Side-chain edits in a nanobody against a plant glutaredoxin domain

The target is a glutaredoxin domain-containing protein from a flowering plant: MALVTRLGSEYPVVIFSKSSCSMSHSIKSLLSSFGANLRVYEIDEDSNGQQMETELKALGRKPSVPAVFIGQELIGGSNEIFSLHLKGKLVPLLLNANAIWL

The starting binder is a nanobody: QWQLVESGGGLVQAGGSLRLSCTASGFTSDDVALGWYRQTAGNEREWVALIRRSDYTLYADSVKGRFTISRDNAKNTVYLQMNSLKPEDTAVYYCTALKRNYRPLTVDKYWGQGTPVTVSS

In silico complex, binder last:
Amino acid sequence: MALVTRLGSEYPVVIFSKSSCSMSHSIKSLLSSFGANLRVYEIDEDSNGQQMETELKALGRKPSVPAVFIGQELIGGSNEIFSLHLKGKLVPLLLNANAIWL
Amino acid sequence: QWQLVESGGGLVQAGGSLRLSCTASGFTSDDVALGWYRQTAGNEREWVALIRRSDYTLYADSVKGRFTISRDNAKNTVYLQMNSLKPEDTAVYYCTALKRNYRPLTVDKYWGQGTPVTVSS
């Protein structure tokens, strides 16, 4: 049972990051610009951070962060998020996940 | 009980403009955002624009700068001003109401019957 899968399923958008990661700031800013509700876990500051990092790597993340869950599904990191945005698919995904305040 | 009543579709030449309108009734006004989707033959409905109760707007990248959504909050009416129309904008446009539910926490989508828009070259 993965802690990150449970945490990633408990909120419409969940981001696992490290506090110094500039790419995590870009993702947060983009999602916030759409009015998305975000839950952020800074794994370098979390008491369970080593477990989270191990589990993210086991889910195939390399590097382990950033890792973004939307609608209880692991979407990926910055490449995947920005690709969805450029294709015009990110906002519809957020709407379907009930992640954007109305 | 609820209704979404659309108007404003038609035939227009490329470069032209149309204004769509839609009135939502039978919804609690605090819980409803209004928007537009469009559909071409053989394809899934594509999101176009959304306006929230606070008048905060979102647009699909394909229409940014050309389309403007606005809302009369007192009447639950949404407008889509479509400028600089292209043949690629040809579609059936659906008024959409988005309602947040709290048991369970979901968003329901309600659809109008659609208003056809044809943009000729």

The site takes in target helix residues Ser33, Phe34 and several between Val91 and Asn96, along with the target's tail, Asn98 to Leu102. The binder meets it with CDR1, CDR2, CDR3 and framework residue Trp47. Numbering is sequential along each chain.

All structures and effects described here are computed predictions, unverified by experiment. Each mutant is built on the best design so far, the current lead, and its edits carry forward only if it takes that place.

Relative to the starting design, Arg52Ser/Leu105His is predicted to favor complex formation. Ser52 keeps Arg52's contact with target Leu102 but gives up those with target Phe34 and Trp101. Where Leu105 only grazed target Asn98, His105 rests against the rings of target Tyr11 and Trp101. Aromatic packing may help, though neither edit is isolated. Both carry forward.

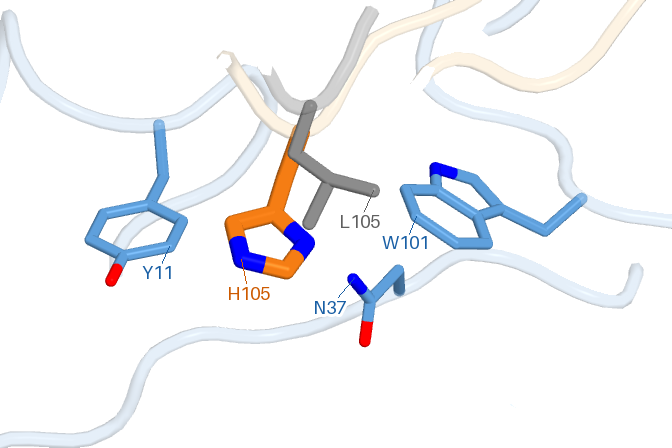
Leu105His, with the old binder laid onto the new pose, shows the old side chain in gray, the new in orange, and target Tyr11, Asn37 and Trp101 in blue. The close-ups each come from a single predicted structure, whose polar contacts are dashed; the text counts only contacts that most of the models share.

After His105Gly/Lys109Ile, the binder is expected to show a large loss in affinity against the current lead. No reliable pose emerges. Glycine lacks His105's ring, and isoleucine cannot reproduce Lys109's hydrogen bonds to target Asn98 and the target Leu95 backbone, so either edit could be responsible.

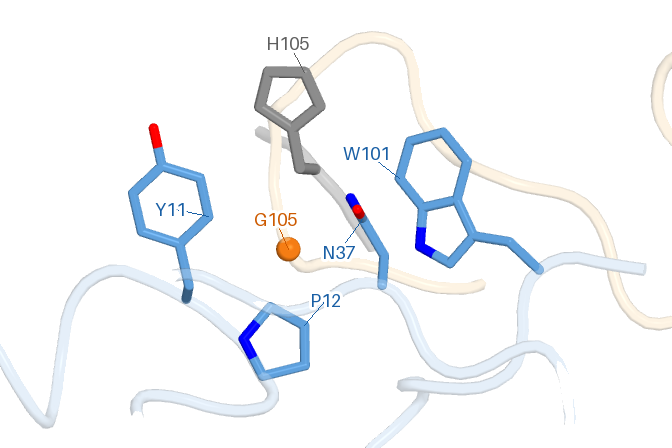
His105Gly is overlaid on the earlier pose beside target Tyr11 and Trp101.

With Ser52Asp/Thr106Arg in place, the modelled binder underperforms the current lead. Position 52 still lies against target Leu102, and position 106 still only brushes target Asn98 and Trp101. A carboxylate beside leucine may be unfavorable, but the contacts reveal little.

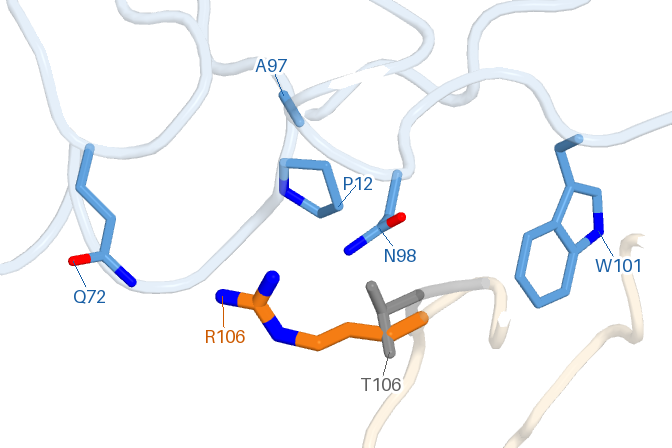
Thr106Arg appears with target Pro12, Asn98 and Trp101.

Thr106Arg alone gives a far looser predicted binder than the current lead. Threonine merely skims target Ala97, Asn98 and Trp101, yet arginine leaves no dependable pose. The loop in this design may have trouble accommodating the long side chain.

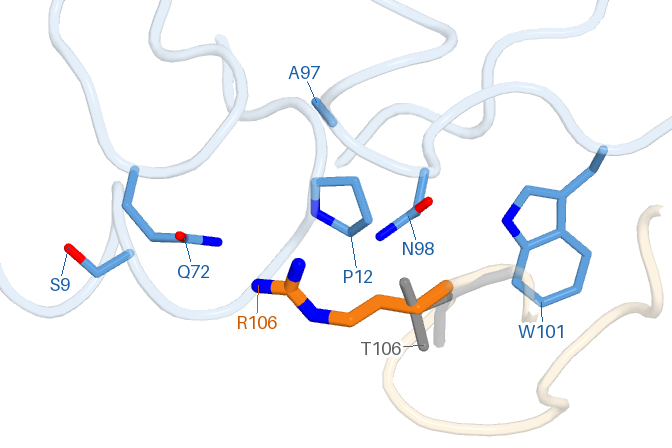
Thr106Arg is overlaid on the earlier pose near target Ser9, Pro12 and Asn98.

Relative to the current lead, Thr106Leu is predicted to strongly disfavor complex formation. Leucine scarcely reaches target Pro12. Although new contacts form elsewhere, binder Tyr56 loses target Ser33 and Leu102, and binder Tyr102 leaves target Trp101, suggesting that the added bulk shifts the interface.

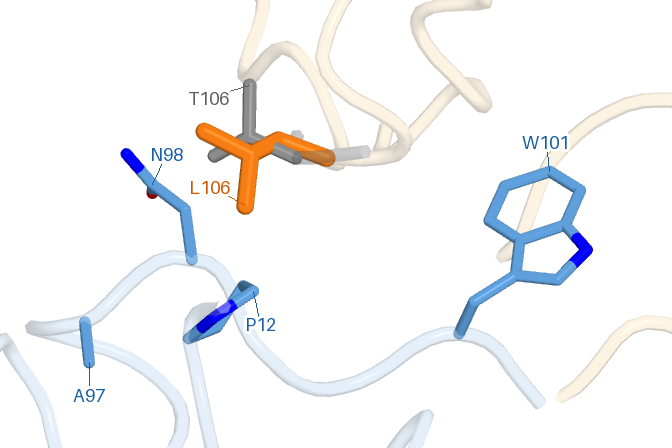
Thr106Leu appears with target Pro12, Ala97, Asn98 and Trp101.

After Lys109Tyr, computed affinity falls far below that of the current lead. The pose is uncertain, but a rigid phenol is probably a poor substitute for the flexible amine that bonds to target Leu95 and Asn98.

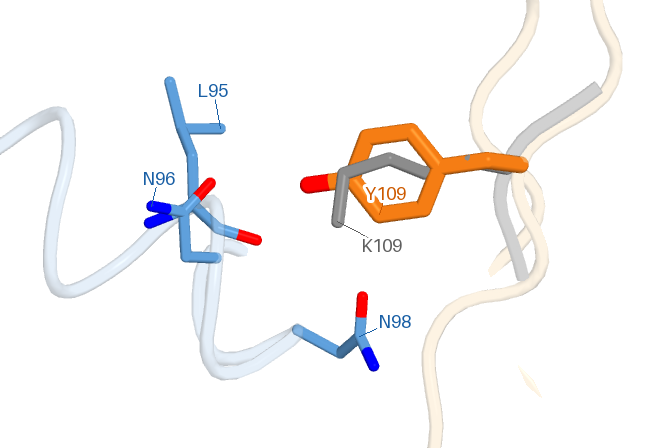
Lys109Tyr is overlaid on the earlier pose beside target Leu95, Asn96 and Asn98.

With Arg100Tyr/Asn101Asp in place, the binder is predicted to fall far short of the current lead. Beforehand, Arg100 lies against target Trp101 and Asn101 lightly touches it; the mutant cannot be placed reliably. Losing a cation beside that ring or adding an anion could each be costly.

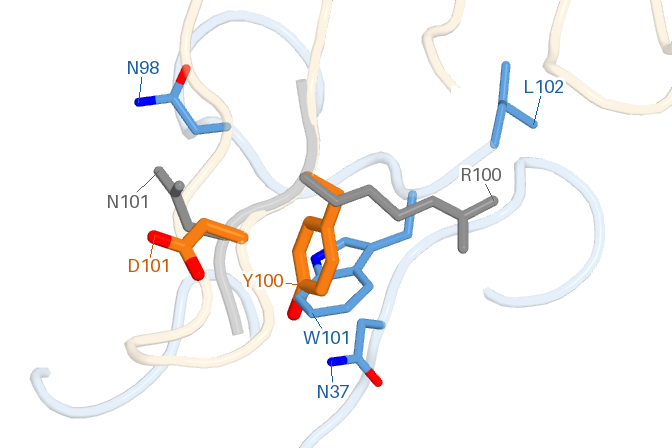
Arg100Tyr/Asn101Asp is overlaid on the earlier pose near target Asn37 and Trp101.

The Pro104Arg mutant is a far tighter predicted binder and becomes the current lead. Neither side chain contacts the target steadily. Instead, binder Arg100 gains a hydrogen bond to the target Trp101 backbone, binder Leu58 meets target Phe34, and binder His105 trades packing on target Trp101 for a bond from its own backbone to target Asn37. Removing proline's constraint plausibly lets CDR3 settle more favorably.

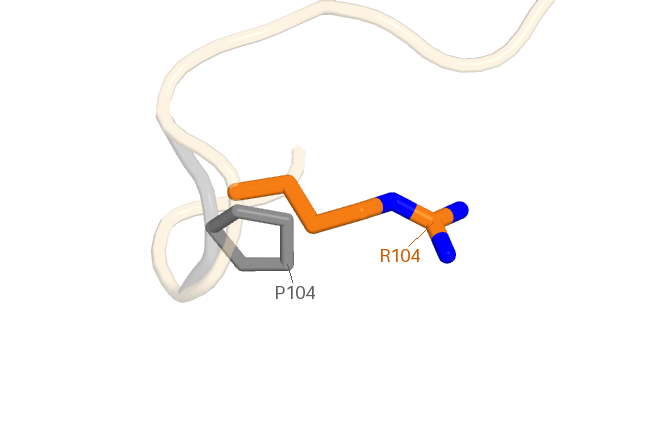
Pro104Arg is shown with no target residue near enough to draw.

Relative to this lead, Tyr56Lys/Arg100Tyr seems in the model to strongly disfavor complex formation. Lys56 loses tyrosine's hydrogen bond to the target Ser33 backbone and its packing against target Leu102. Tyr100 still covers target Trp101 but bonds to target Asn37 in place of the tryptophan's backbone. Several other CDR3 contacts also vanish, and the two edits' effects cannot be separated.

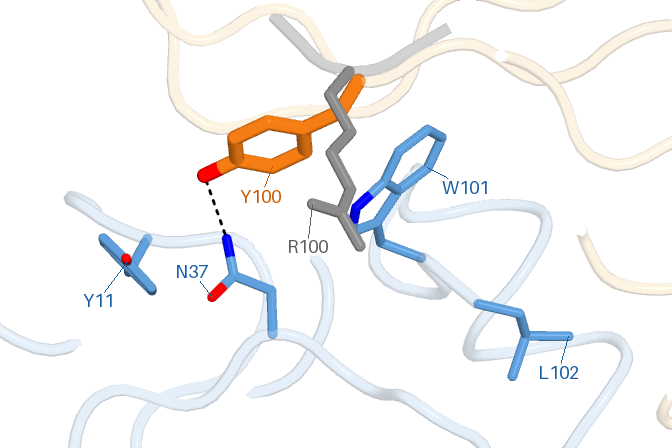
Arg100Tyr appears with target Tyr11, Asn37, Trp101 and Leu102.

After His105Leu, the binder is expected to lose affinity relative to the current lead. Leucine preserves the packing on target Tyr11 and the backbone bond to target Asn37, but not histidine's hydrogen bond to that tyrosine. Binder Arg100 also loses its bond to target Trp101. The polar ring apparently offers more than bulk.

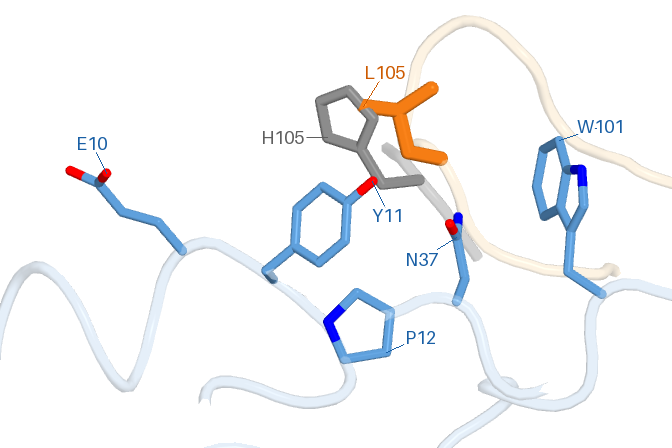
His105Leu appears with target Tyr11, Asn37 and Trp101.

With Leu98Trp in place, the modelled binder greatly underperforms the current lead. Leucine sits lightly by target Leu95 and Ile100, whereas tryptophan presses against the former. Meanwhile binder Thr106 and Val107 lose their packing on target Asn98 and Trp101, respectively, so the large ring may displace the loop.

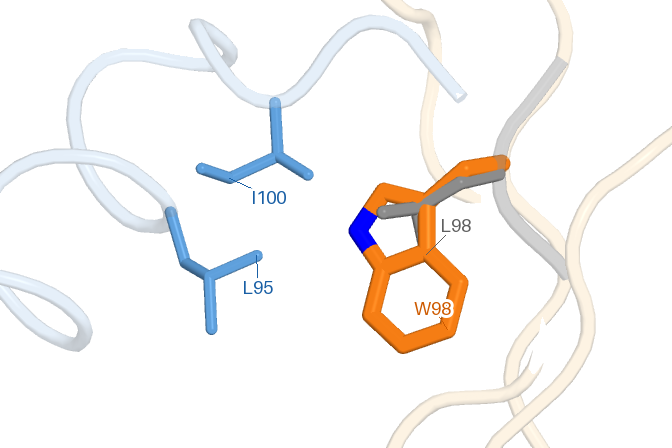
Leu98Trp appears with target Leu95 and Ile100.

The Val107Thr mutant is predicted to bind about as tightly as the current lead, which stays. Similar in shape to valine, threonine retains the backbone-to-backbone bond with target Asn98 and the contact with target Trp101. It exchanges packing on that asparagine for another hydrogen bond, apparently an even trade.

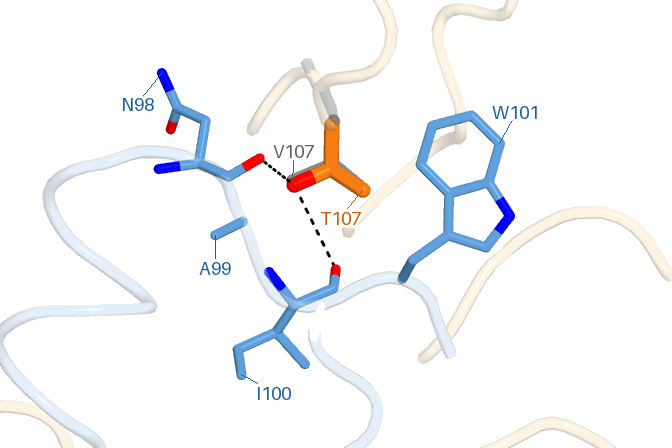
Val107Thr appears with target Asn98 through Trp101.

Relative to the current lead, Lys109Gln is computed to strongly disfavor complex formation. No trustworthy pose remains. Glutamine can donate hydrogen bonds but is shorter and neutral, which suggests that target Leu95 and Asn98, at the end of a helix, need lysine's reach or charge.

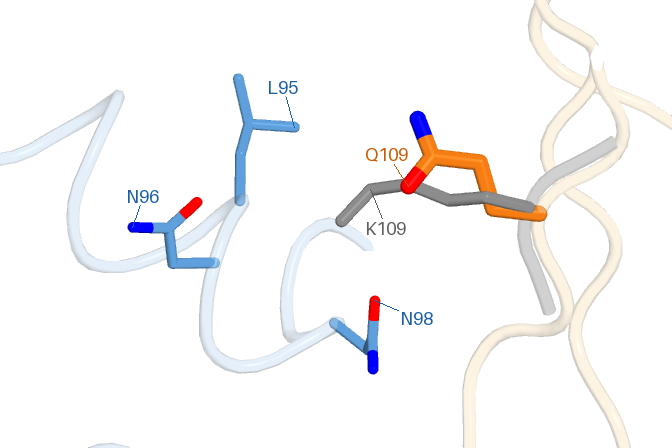
Lys109Gln is overlaid on the earlier pose beside target Leu95, Asn96 and Asn98.

After Tyr56Phe, predicted affinity is roughly level with the current lead, and tyrosine is retained. The hydrogen bond to target Ser33 disappears while packing against target Leu102 persists, implying that the ring matters more than its hydroxyl.

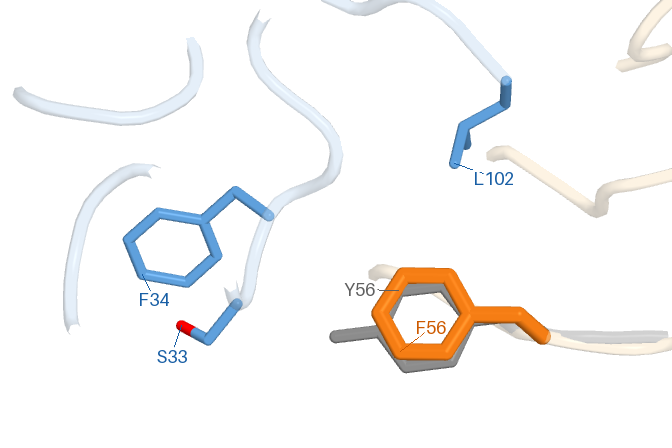
Tyr56Phe appears with target Ser33, Phe34 and Leu102.

With Thr106Ser/Lys109Gln in place, the binder is predicted to trail the current lead by a wide margin. Its pose is unresolved. Serine may weaken threonine's packing on target Pro12 and Asn98, but Lys109Gln alone already produces a large loss.

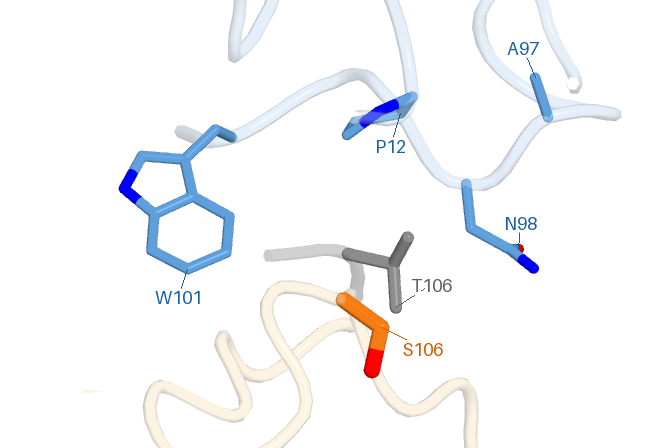
Thr106Ser is overlaid on the earlier pose near target Pro12 and Asn98.

The Leu98Asn/Tyr102Asn mutant is expected to bind far more loosely than the current lead. It too lacks a reliable pose. Small amides replace both the leucine near target Leu95 and Ile100 and the ring against target Trp101, probably removing useful nonpolar surface.

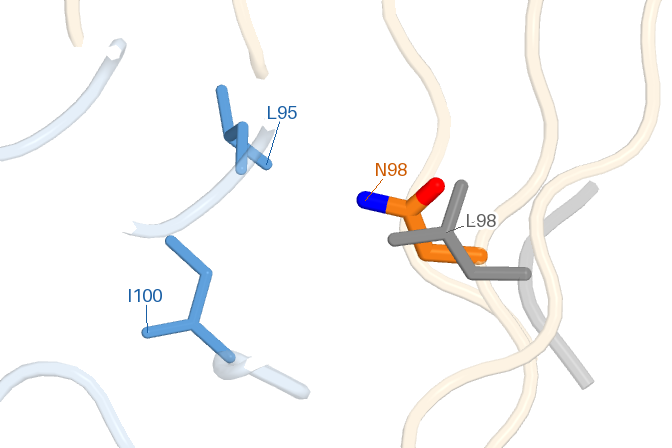
Leu98Asn is overlaid on the earlier pose beside target Leu95 and Ile100.

Relative to the current lead, Thr106Arg is now predicted to favor complex formation, and it carries forward. Arginine keeps threonine's packing on target Pro12 and Asn98 and adds hydrogen bonds to the backbones of target Ser9 and Glu10. The same edit fared very poorly earlier, and the only difference is Pro104Arg, which may position the loop so that arginine reaches these partners.

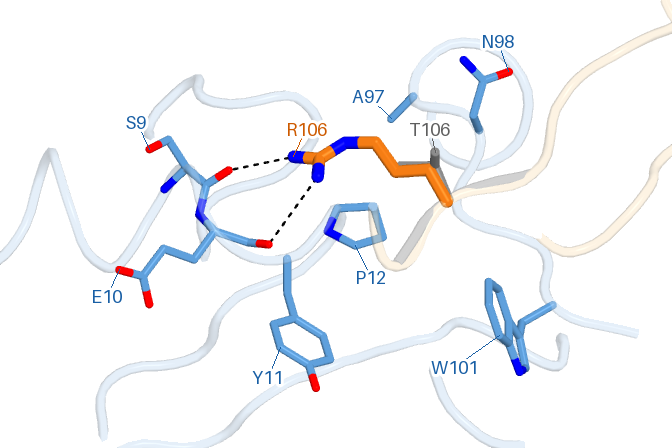
Thr106Arg appears with target Ser9, Glu10, Pro12 and Asn98.

After Tyr102Glu/Val107Pro, the binder shows a large computed loss in affinity against the current lead. Both new residues still touch target Trp101, but glutamate offers no aromatic face, and proline, which has no amide hydrogen, loses the backbone bond to target Asn98. Either could contribute.

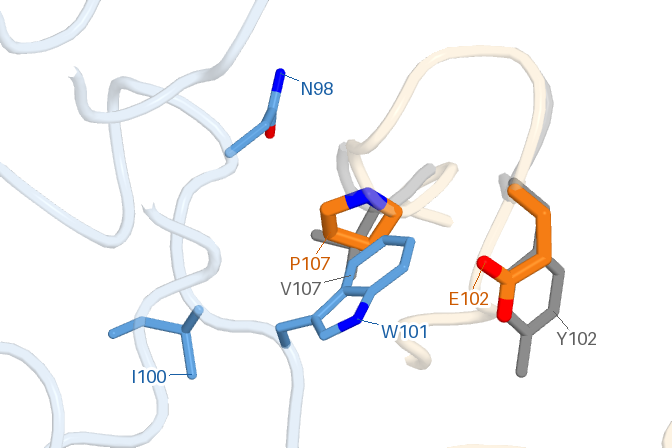
Tyr102Glu/Val107Pro appears with target Asn98, Ile100 and Trp101.

The best design overall carries Arg52Ser/Pro104Arg/Leu105His/Thr106Arg and is predicted to bind far better than the start, with a confidently modelled interface: QWQLVESGGGLVQAGGSLRLSCTASGFTSDDVALGWYRQTAGNEREWVALISRSDYTLYADSVKGRFTISRDNAKNTVYLQMNSLKPEDTAVYYCTALKRNYRRHRVDKYWGQGTPVTVSS

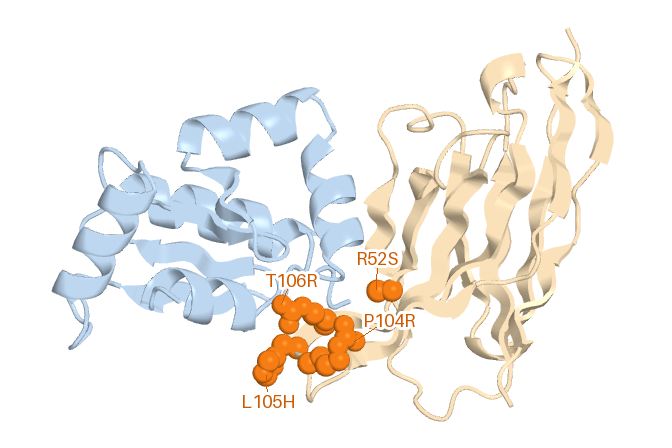
The final complex shows the target in pale blue, the binder in pale orange, and side chains that differ from the start as orange spheres.

The predictions favor a binder whose CDR3 grips the target's tail. Lys109 bonds to target Leu95 and Asn98, Arg100 and Tyr102 lie against target Trp101, and valine or threonine at 107 pairs backbones with target Asn98. Histidine suits position 105 beside target Tyr11, while arginine at 106 reaches the target Ser9 and Glu10 backbones once arginine replaces Pro104. Outside CDR3, an aromatic ring at 56 joins Leu50 and Ser52 around target Leu102, and binder Trp47 and Leu58 cover nonpolar patches on the target's helices.

The predictions disfavor replacing binder Lys109, putting tryptophan at 98 or using leucine at 105. Paired edits also caution, less conclusively, against proline at 107 and against losing binder Arg100 or the rings at 56 and 102.